Designing an antibody Fv against a dynein light chain

The binder covers a mostly helical surface of a dynein light chain from Ochrophyta, where nonpolar side chains lie among charged ones. All structures and binding effects here are computed, and none has been tested experimentally.

Target: MAEESTSEEKEVSRKVCLHRVEVPVAIKDAAILAADAAMDKYSTEKDVATDLKRIFDVAYGGTWHCVVGANYGSSITHQTTSLLFFQLDQAHVLIFCSDTPSKC

Starting design: VH: EVQLQQSGPELEKPGASVKISCKASGYISTLDVFNWVKQSNGKSLEWIGNIILILNAISYNQKFKGRATLTVDKSSSTAYMQLKSLTSEDSAVYYCARLILGLDDPPYWGQGTTLTVSS VL: DIQMTQSPASLSASVGETVTITCRASKNINDYLAWYQQKQGKSPQLLVYNADNLAEGVPSRFSGSGSGTQFSLKINSLQPEDFGSYYCQHGYGGSLTFGGGTKLEIK

Predicted starting complex, target first:
Amino acid sequence: MAEESTSEEKEVSRKVCLHRVEVPVAIKDAAILAADAAMDKYSTEKDVATDLKRIFDVAYGGTWHCVVGANYGSSITHQTTSLLFFQLDQAHVLIFCSDTPSKC
Amino acid sequence: EVQLQQSGPELEKPGASVKISCKASGYISTLDVFNWVKQSNGKSLEWIGNIILILNAISYNQKFKGRATLTVDKSSSTAYMQLKSLTSEDSAVYYCARLILGLDDPPYWGQGTTLTVSS
Amino acid sequence: DIQMTQSPASLSASVGETVTITCRASKNINDYLAWYQQKQGKSPQLLVYNADNLAEGVPSRFSGSGSGTQFSLKINSLQPEDFGSYYCQHGYGGSLTFGGGTKLEIK
């Protein structure tokens, strides 16, 4: 069957709220798209977090970490320009690098 | 089953250019990465470069930078690798490989494209 | 750039033997390592991804292990169809590098 002729811009389906953006705009945009897609694909916060960590490790290098949950506190040390904290609907997503990324 | 279909064999002269295609089944998504790999005489595999779609980024092995050009046409679900200023040392089998970034997504390889460069 | 050192370069073994092939990465690549088998004239075929996950359809006599900088592929009870070339490959930090390969031949 012919597929829909869609050249639709990929859009984030969830409401985005930015809290801390200490990464380049391109990384912020990539993280939001990846998180939205991961939440469609996986039902647990652990799998969403693991998916995001692996995307960033493979794409950028360094040692990335991800925490996903509705409500939590955090205290972390991270590399310069490698921290992102945002919300998709009720899920809070924290992504940061503890080592120097090779692609940033 | 076929996930990636590469274009057929190429015969070229030194100094020419070649463009090899790699058609993916299904749609290309933002999580796709297309890698290109060279293999000479069945020996070690050599990375040429990749396109990481979520980053909108292209990276090259330094050996090929300036001679290789990688592109993706999303409307035709096809990745391309162009190699210019060919020499006989470019004679090899060229592979494309598709990876979907994330948890537990194994890569897929094309069947390979043989390039012969001879005077 | 991350260098992959694979050993041995060639290996002779008999059907029924167990063999181990190793790879060393020049930097920590966590578990982002794959193993491939290649038969002459064919494209590489995935055996193991993420260091220890067996690809679909691959016999359980194959196993991968390791993390960080040292990795191994073990083949238990070799079968005639296991002879060929084997490559490790990392997919970390936006690049892709292969080991030099191991040719596994029948003794």
């Amino acid at each position: 069957m012919a597929e829909e002729s869609t050249s639709e811009e990929k859009e984030v389906s969830r409401k985005v709220c930015l809290h801390r953006v200490e990464v380049p705009v391109a990384i912020k945009d990539a993280a939001i798209l990846a998180a939205d897609a991961a939440m469609d694909k996986y039902s647990t916060e652990k799998d969403v977090a693991t998916d995001l960590k692996r995307i960033f490790d493979v794409a950028y290098g360094g040692t990335w970490h991800c925490v996903v949950g509705a409500n939590y506190g955090s205290s972390i040390t991270h590399q310069t320009t490698s921290l992102l904290f945002f919300q998709l609907d009720q899920a809070h997503v924290l992504i940061f690098c503890s080592d120097t990324p090779s692609k940033c | 089953e076929v996930q990636l279909q590469q274009s057929g064999p190429e015969l070229e002269k030194p100094g020419a250019s070649v463009k090899i295609s790699c058609k993916a089944s299904g749609y290309i998504s933002t999580l796709d990465v297309f890698n290109w790999v060279k293999q000479s005489n069945g020996k070690s595999l050599e990375w040429i470069g990749n396109i990481i779609l979520i980053l909108n980024a292209i990276s090259y092995n330094q050996k090929f930078k300036g001679r290789a050009t990688l592109t993706v046409d999303k409307s035709s679900s096809t990745a391309y690798m162009q190699l210019k200023s060919l020499t006989s040392e470019d004679s090899a089998v060229y592979y494309c490989a598709r990876l979907i970034l994330g948890l537990d997504d194994p890569p897929y390889w094309g069947q390979g494209t043989t390039l012969t460069v001879s005077s | 750039d991350i260098q992959m050192t694979q050993s041995p370069a060639s290996l002779s073994a008999s059907v029924g033997e167990t063999v181990t092939i190793t790879c060393r990465a020049s930097k920590n690549i966590n578990d982002y390592l794959a193993w491939y088998q290649q038969k002459q004239g064919k494209s590489p075929q995935l055996l193991v991804y993420n260091a220890d996950n067996l690809a679909e359809g691959v016999p359980s006599r194959f196993s991968g292990s390791g993390s960080g900088t040292q990795f191994s592929l073990k083949i238990n009870s070799l079968q005639p169809e296991d002879f060929g070339s084997y490559y490790c490959q990392h997919g970390y930090g936006g690049s892709l590098t292969f080991g030099g390969g191991t040719k596994l031949e029948i003794k």

HC and LC mark residues of the antibody's heavy and light chains, and unmarked residues are the target's. Numbering is sequential along each chain.

Trial 1. The swaps are HC isoleucine 54 to leucine, HC leucine 101 to asparagine, HC leucine 103 to lysine and LC glycine 93 to phenylalanine. The original residues contact, respectively, Ala30; Ile55 and Val58; Tyr42, Asp47, Thr50 and Asp51; and the backbone of Asp57 and Val58. Affinity probably sinks far below the starting design's. No reliable pose emerges, so the cause is uncertain.

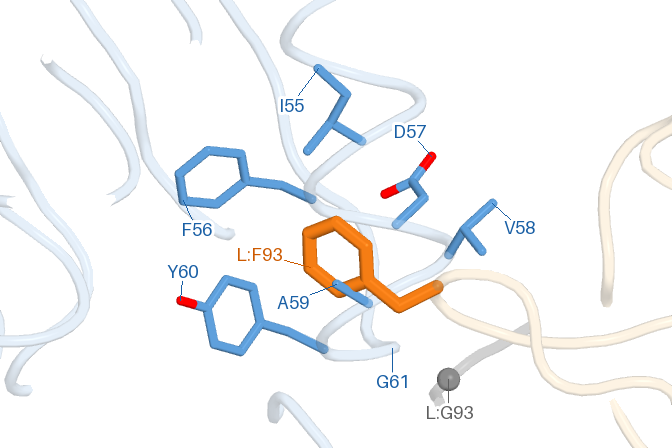
LC glycine 93 to phenylalanine, overlaid on the earlier pose near Asp57 and Val58, with the old side chain gray, the new orange and target residues blue. Dashes in these pictures mark polar contacts in a single prediction; only those that persist from model to model count as bonds in the text.

Trial 2. The swaps are LC asparagine 30 to alanine, LC tyrosine 32 to histidine, LC asparagine 50 to glycine and LC glycine 94 to serine. The asparagines graze Asp57 and Arg54. The tyrosine lies against Arg54, Asp57 and Val58, hydrogen-bonding to Asp57, and the glycine bonds to Val58 backbone to backbone. This binder should bind far less avidly than the start. Its placement is unresolved, and no single swap can be blamed.

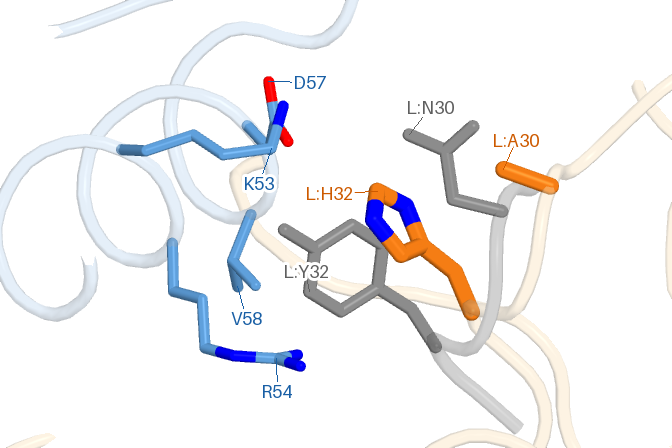
LC tyrosine 32 to histidine and LC asparagine 30 to alanine, overlaid on the earlier pose near Arg54 and Asp57.

Trial 3. Here LC glycine 93 to asparagine is examined, at a CDR-L3 position that hydrogen-bonds to the backbone of Asp57 and Val58. Predicted binding is diminished. The asparagine bonds to the Gly61 backbone instead, suggesting that a side chain spoils the close approach glycine allows.

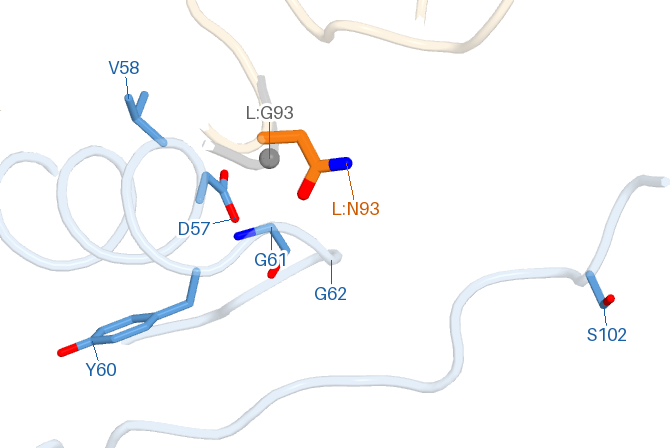
LC glycine 93 to asparagine, with Asp57, Val58 and Gly61.

Trial 4. The swap is HC leucine 103 to isoleucine, where CDR-H3 nestles against Tyr42, Asp47, Thr50 and Asp51. The change is predicted to be affinity-neutral and is not kept. Isoleucine loses Asp47 but retains the rest, including a backbone hydrogen bond to Asp51, so either shape seems to fit.

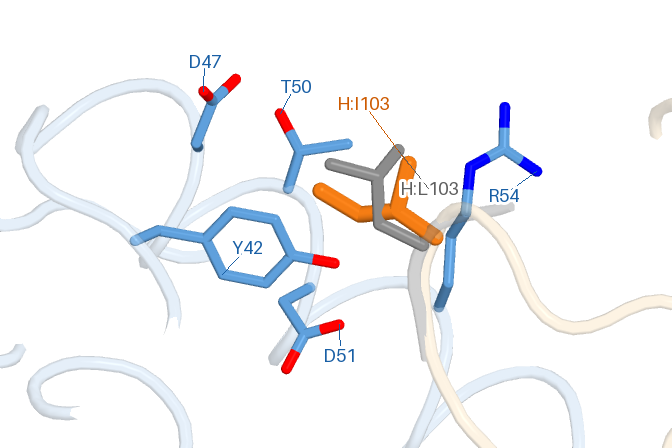
HC leucine 103 to isoleucine, with Tyr42, Asp47, Thr50 and Asp51.

Trial 5. HC tyrosine 27, LC asparagine 30 and LC tyrosine 32 each go to lysine, and LC tyrosine 92 to glutamate. HC Tyr27 has no stable contact, while the other three meet Asp57, and LC Tyr92 also bonds to the Gly62 backbone. The prediction is a large regression. No dependable pose results; replacing two contacting rings with charges may be responsible.

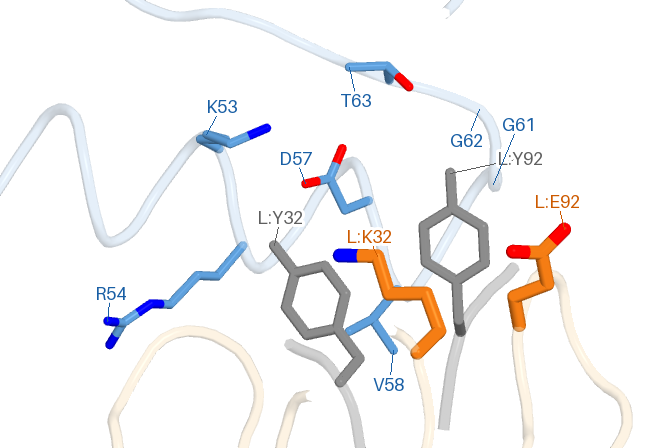
LC tyrosine 92 to glutamate and LC tyrosine 32 to lysine, with Arg54, Asp57 and Gly62.

Trial 6. The swap is HC leucine 55 to isoleucine, where CDR-H2 rests on Ala59 and Tyr60. Affinity probably rises above the start's, making this the best design so far. The partners are unchanged, so the contacts do not explain the gain.

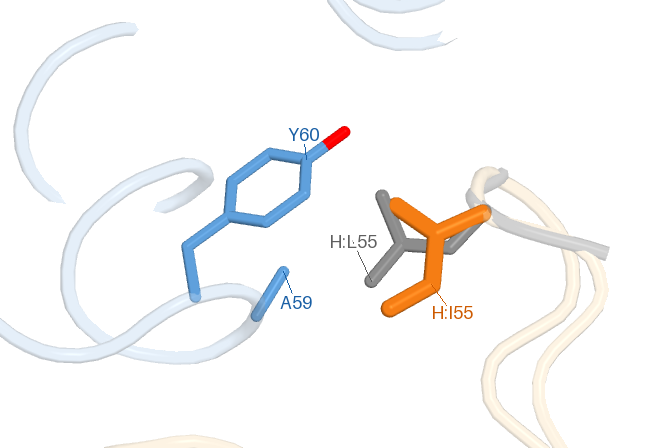
HC leucine 55 to isoleucine, with Ala59 and Tyr60.

Trial 7. The swaps are HC isoleucine 54 to valine, HC leucine 99 to valine, LC asparagine 30 to serine and LC glycine 94 to serine. In order, the old residues rest on Ala30, brush Val58, brush Asp57 and Gly62, and bond to the Val58 backbone. This binder should bind far less avidly than the best design so far. HC Val54 keeps Ala30, HC Val99 and LC Ser30 lack stable contacts, and LC Ser94 meets Lys103. CDR-L3 loses its backbone bonds to Val58, a plausible cause, and HC Ile55 leaves Ala59.

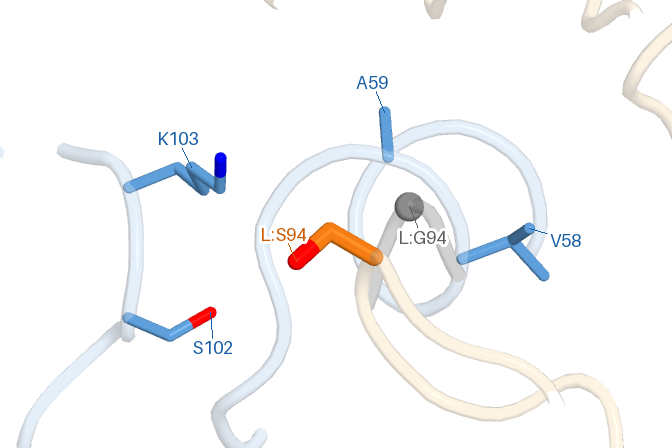
LC glycine 94 to serine, with Val58 and Lys103.

Trial 8. Here LC tyrosine 32 to asparagine is examined, replacing the CDR-L1 ring that spans Arg54, Asp57 and Val58. Predicted binding is greatly diminished. No convincing pose remains. Asparagine can hydrogen-bond, but presumably lacks tyrosine's reach and broad packing face.

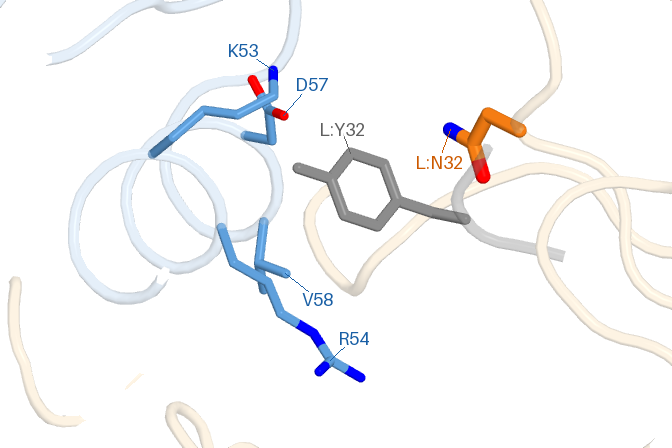
LC tyrosine 32 to asparagine, with Arg54, Asp57 and Val58.

Trial 9. The swaps are HC threonine 30 to phenylalanine, HC leucine 31 to lysine, HC isoleucine 54 to leucine and HC leucine 103 to isoleucine. The old residues graze Leu33, touch Ile55, touch Ala30 and sit beside Tyr42 and Asp51, respectively. The set is predicted to enhance affinity and becomes the best design so far. HC Phe30 spreads over Lys10, Leu33, Ala34 and Ala37. HC Lys31 forms a salt bridge with Asp51, though near the like-charged Lys41, and the other two keep their partners. Added nonpolar packing may help, but no swap is isolated.

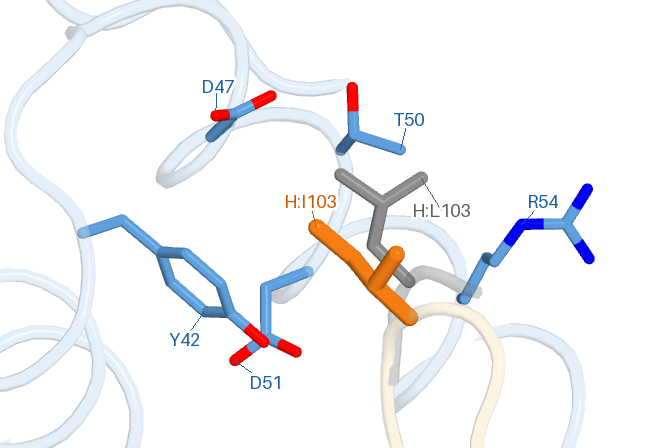
HC leucine 103 to isoleucine, with Tyr42, Asp47, Thr50 and Asp51.

Trial 10. The swap is HC lysine 31 to leucine, at the CDR-H1 position touching Asp51 and Ile55 near Lys41. The prediction is essentially no change, and lysine stays. Leucine only skims Ile55, and HC Phe30 loses Ala34. Repulsion from Lys41 may offset the salt bridge, so lysine is unlikely to explain the previous gain.

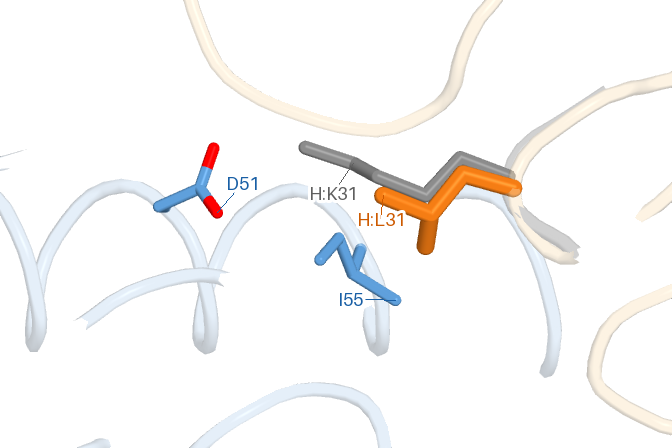
HC lysine 31 to leucine, with Asp51 and Ile55.

Trial 11. The swaps are HC tyrosine 27 to phenylalanine, HC leucine 99 to valine, HC glycine 102 to histidine and LC tyrosine 32 to asparagine. HC Tyr27 now touches Glu8, HC Leu99 grazes Val58, HC Gly102 skims Asp51, Arg54 and Ile55, and LC Tyr32 spans Arg54, Asp57 and Val58. Affinity probably sinks far below the best design so far. The binder shifts, and of the new residues only HC His102 holds a contact, bonding to Lys41. Given trial 8, losing LC Tyr32 could suffice.

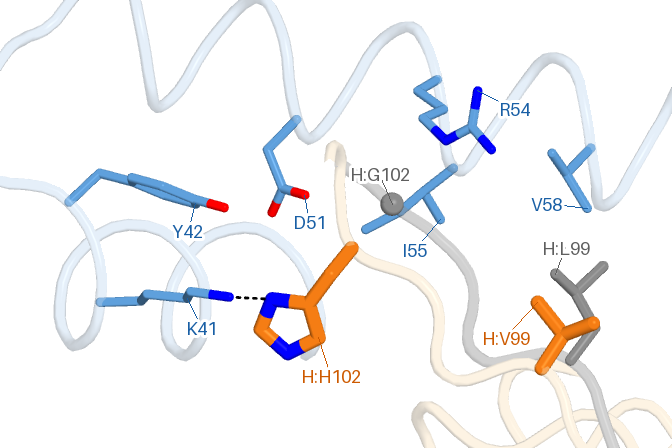
HC glycine 102 to histidine and HC leucine 99 to valine, with Lys41, Asp51 and Val58.

Trial 12. The swaps are HC tyrosine 27 to serine, HC phenylalanine 30 to tryptophan, HC isoleucine 52 to arginine and LC aspartate 31 to tryptophan. The old residues meet Glu8, the Leu33 patch, Ala59 and, through a salt bridge, Arg54. This binder should bind less avidly than the best design so far. HC Trp30 still covers Leu33, Ala34 and Ala37, and HC Arg52 bonds to the Ala59 backbone, but the other two lose contact. The pose moves and the salt bridges to Arg54 and Asp51 vanish, which may account for the decline.

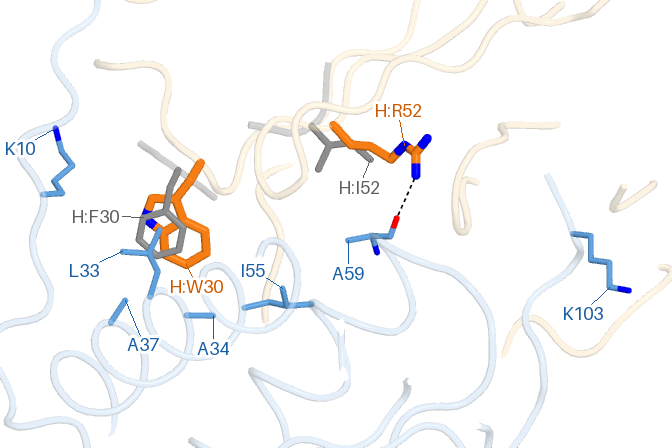
HC phenylalanine 30 to tryptophan and HC isoleucine 52 to arginine, with Leu33, Ala34, Ala37 and Ala59.

Trial 13. Here HC glycine 102 to lysine is examined, where CDR-H3 passes lightly over Asp51, Arg54 and Ile55. Predicted binding is sharply diminished. The new lysine presses against the like-charged Lys41. Histidine also ended up there, so limited room may matter alongside repulsion.

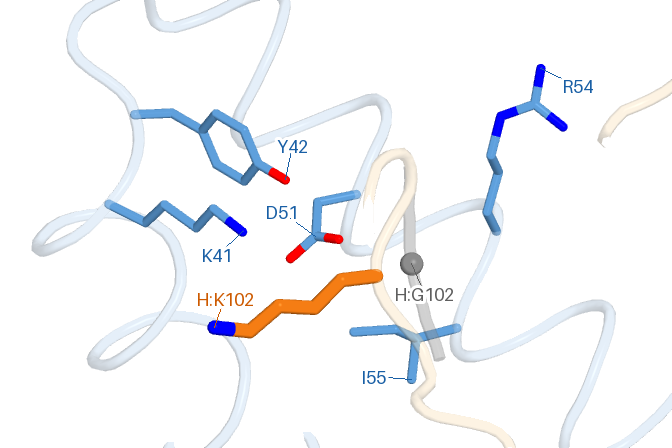
HC glycine 102 to lysine, with Lys41, Asp51, Arg54 and Ile55.

Trial 14. The swaps are HC leucine 99 to phenylalanine, HC isoleucine 103 to histidine, LC glycine 91 to phenylalanine and LC tyrosine 92 to leucine. HC Leu99 and LC Gly91 graze Val58, HC Ile103 sits among Tyr42, Asp47, Thr50 and Asp51, and LC Tyr92 covers Asp57, Gly61 and Gly62. The set is predicted to enhance affinity and becomes the best design so far. HC His103 adds a hydrogen bond to Asp47, LC Phe91 settles on Val58, and LC Asn50 closes on Arg54. Together these may outweigh HC Phe99 lacking stable contact and LC Leu92 retaining only Asp57.

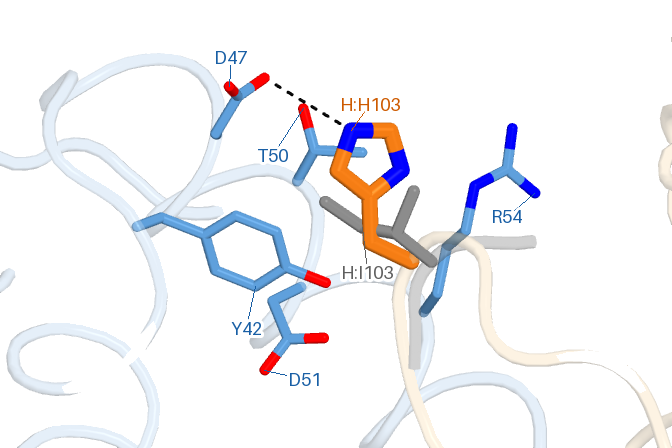
HC isoleucine 103 to histidine, with Tyr42, Asp47, Thr50 and Asp51.

Trial 15. The swaps are HC leucine 101 to valine, HC histidine 103 to arginine, LC tyrosine 32 to valine and LC asparagine 50 to tryptophan. The old residues hold, respectively, Ile55 and Val58; the Asp47 site; Arg54, Asp57 and Val58; and Arg54. The prediction is a large regression. HC Val101 keeps its partners and LC Trp50 lies on Arg54 and Val58, but HC Arg103 merely brushes Tyr42 and Asp51, and LC Val32 touches only Asp57. These losses likely outweigh new hydrogen bonds from LC Asn30.

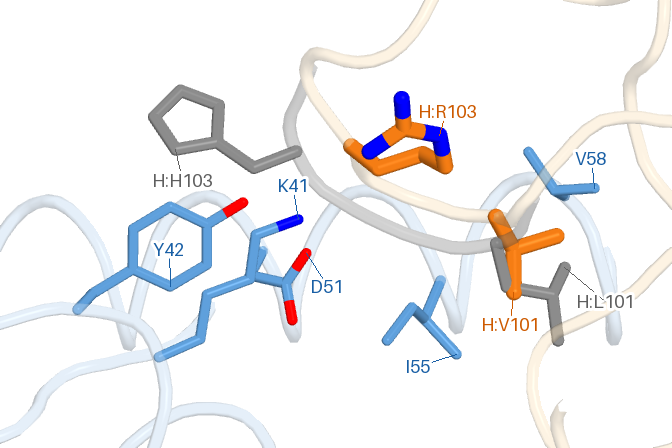
HC histidine 103 to arginine and HC leucine 101 to valine, with the old binder overlaid on the new pose near Tyr42, Asp51, Ile55 and Val58.

Trial 16. The swap is LC asparagine 50 to glutamine, where CDR-L2 touches and hydrogen-bonds to Arg54. Affinity probably stays level with the best design so far, and asparagine is retained. Glutamine keeps the packing without the bond, suggesting that the bond contributes little.

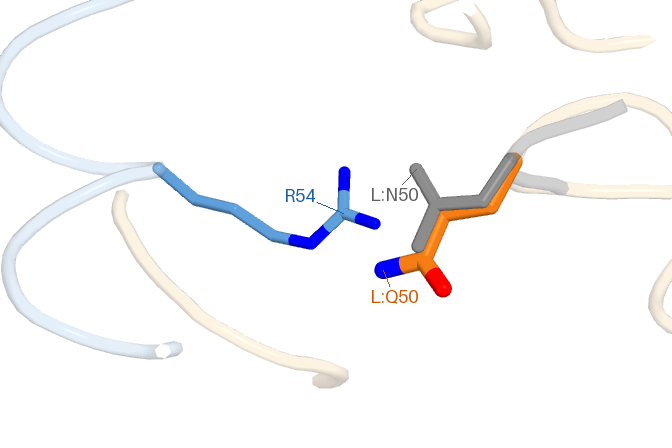
LC asparagine 50 to glutamine, with Arg54.

The overall best comes from trial 14 and includes the swaps of trials 6 and 9. Its interface is modelled with confidence, and it is predicted to bind far better than the start.

Final design: VH: EVQLQQSGPELEKPGASVKISCKASGYISFKDVFNWVKQSNGKSLEWIGNIILLINAISYNQKFKGRATLTVDKSSSTAYMQLKSLTSEDSAVYYCARFILGHDDPPYWGQGTTLTVSS VL: DIQMTQSPASLSASVGETVTITCRASKNINDYLAWYQQKQGKSPQLLVYNADNLAEGVPSRFSGSGSGTQFSLKINSLQPEDFGSYYCQHFLGGSLTFGGGTKLEIK

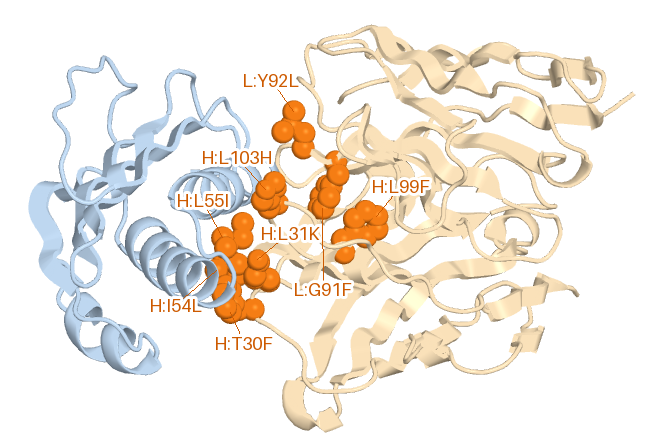
The final complex, with the target pale blue, the binder pale orange and side chains that differ from the start as orange spheres.

The predictions favor a close fit around Arg54, Asp57 and Val58, with tyrosine at LC 32 and glycine at LC 93, and probably LC 94, for backbone bonding. HC 102 also favors glycine. HC 103 accepts leucine, isoleucine or histidine while bonding to Asp51 through its backbone.

Nonpolar contacts complete the modelled interface: isoleucine rather than leucine at HC 55 on Ala59 and Tyr60, HC Leu101 on Ile55 and Val58, HC Phe30 on Leu33, Ala34 and Ala37, and LC Phe91 on Val58. The last three are never tested alone, nor are the salt bridges from LC Asp31 to Arg54 and HC Asp105 to Lys41. HC 31 and LC 50 allow some latitude.

The predictions argue against replacing LC Tyr32, adding side chains at those glycines and, less certainly, putting lysine or arginine at HC 103 despite the nearby aspartates.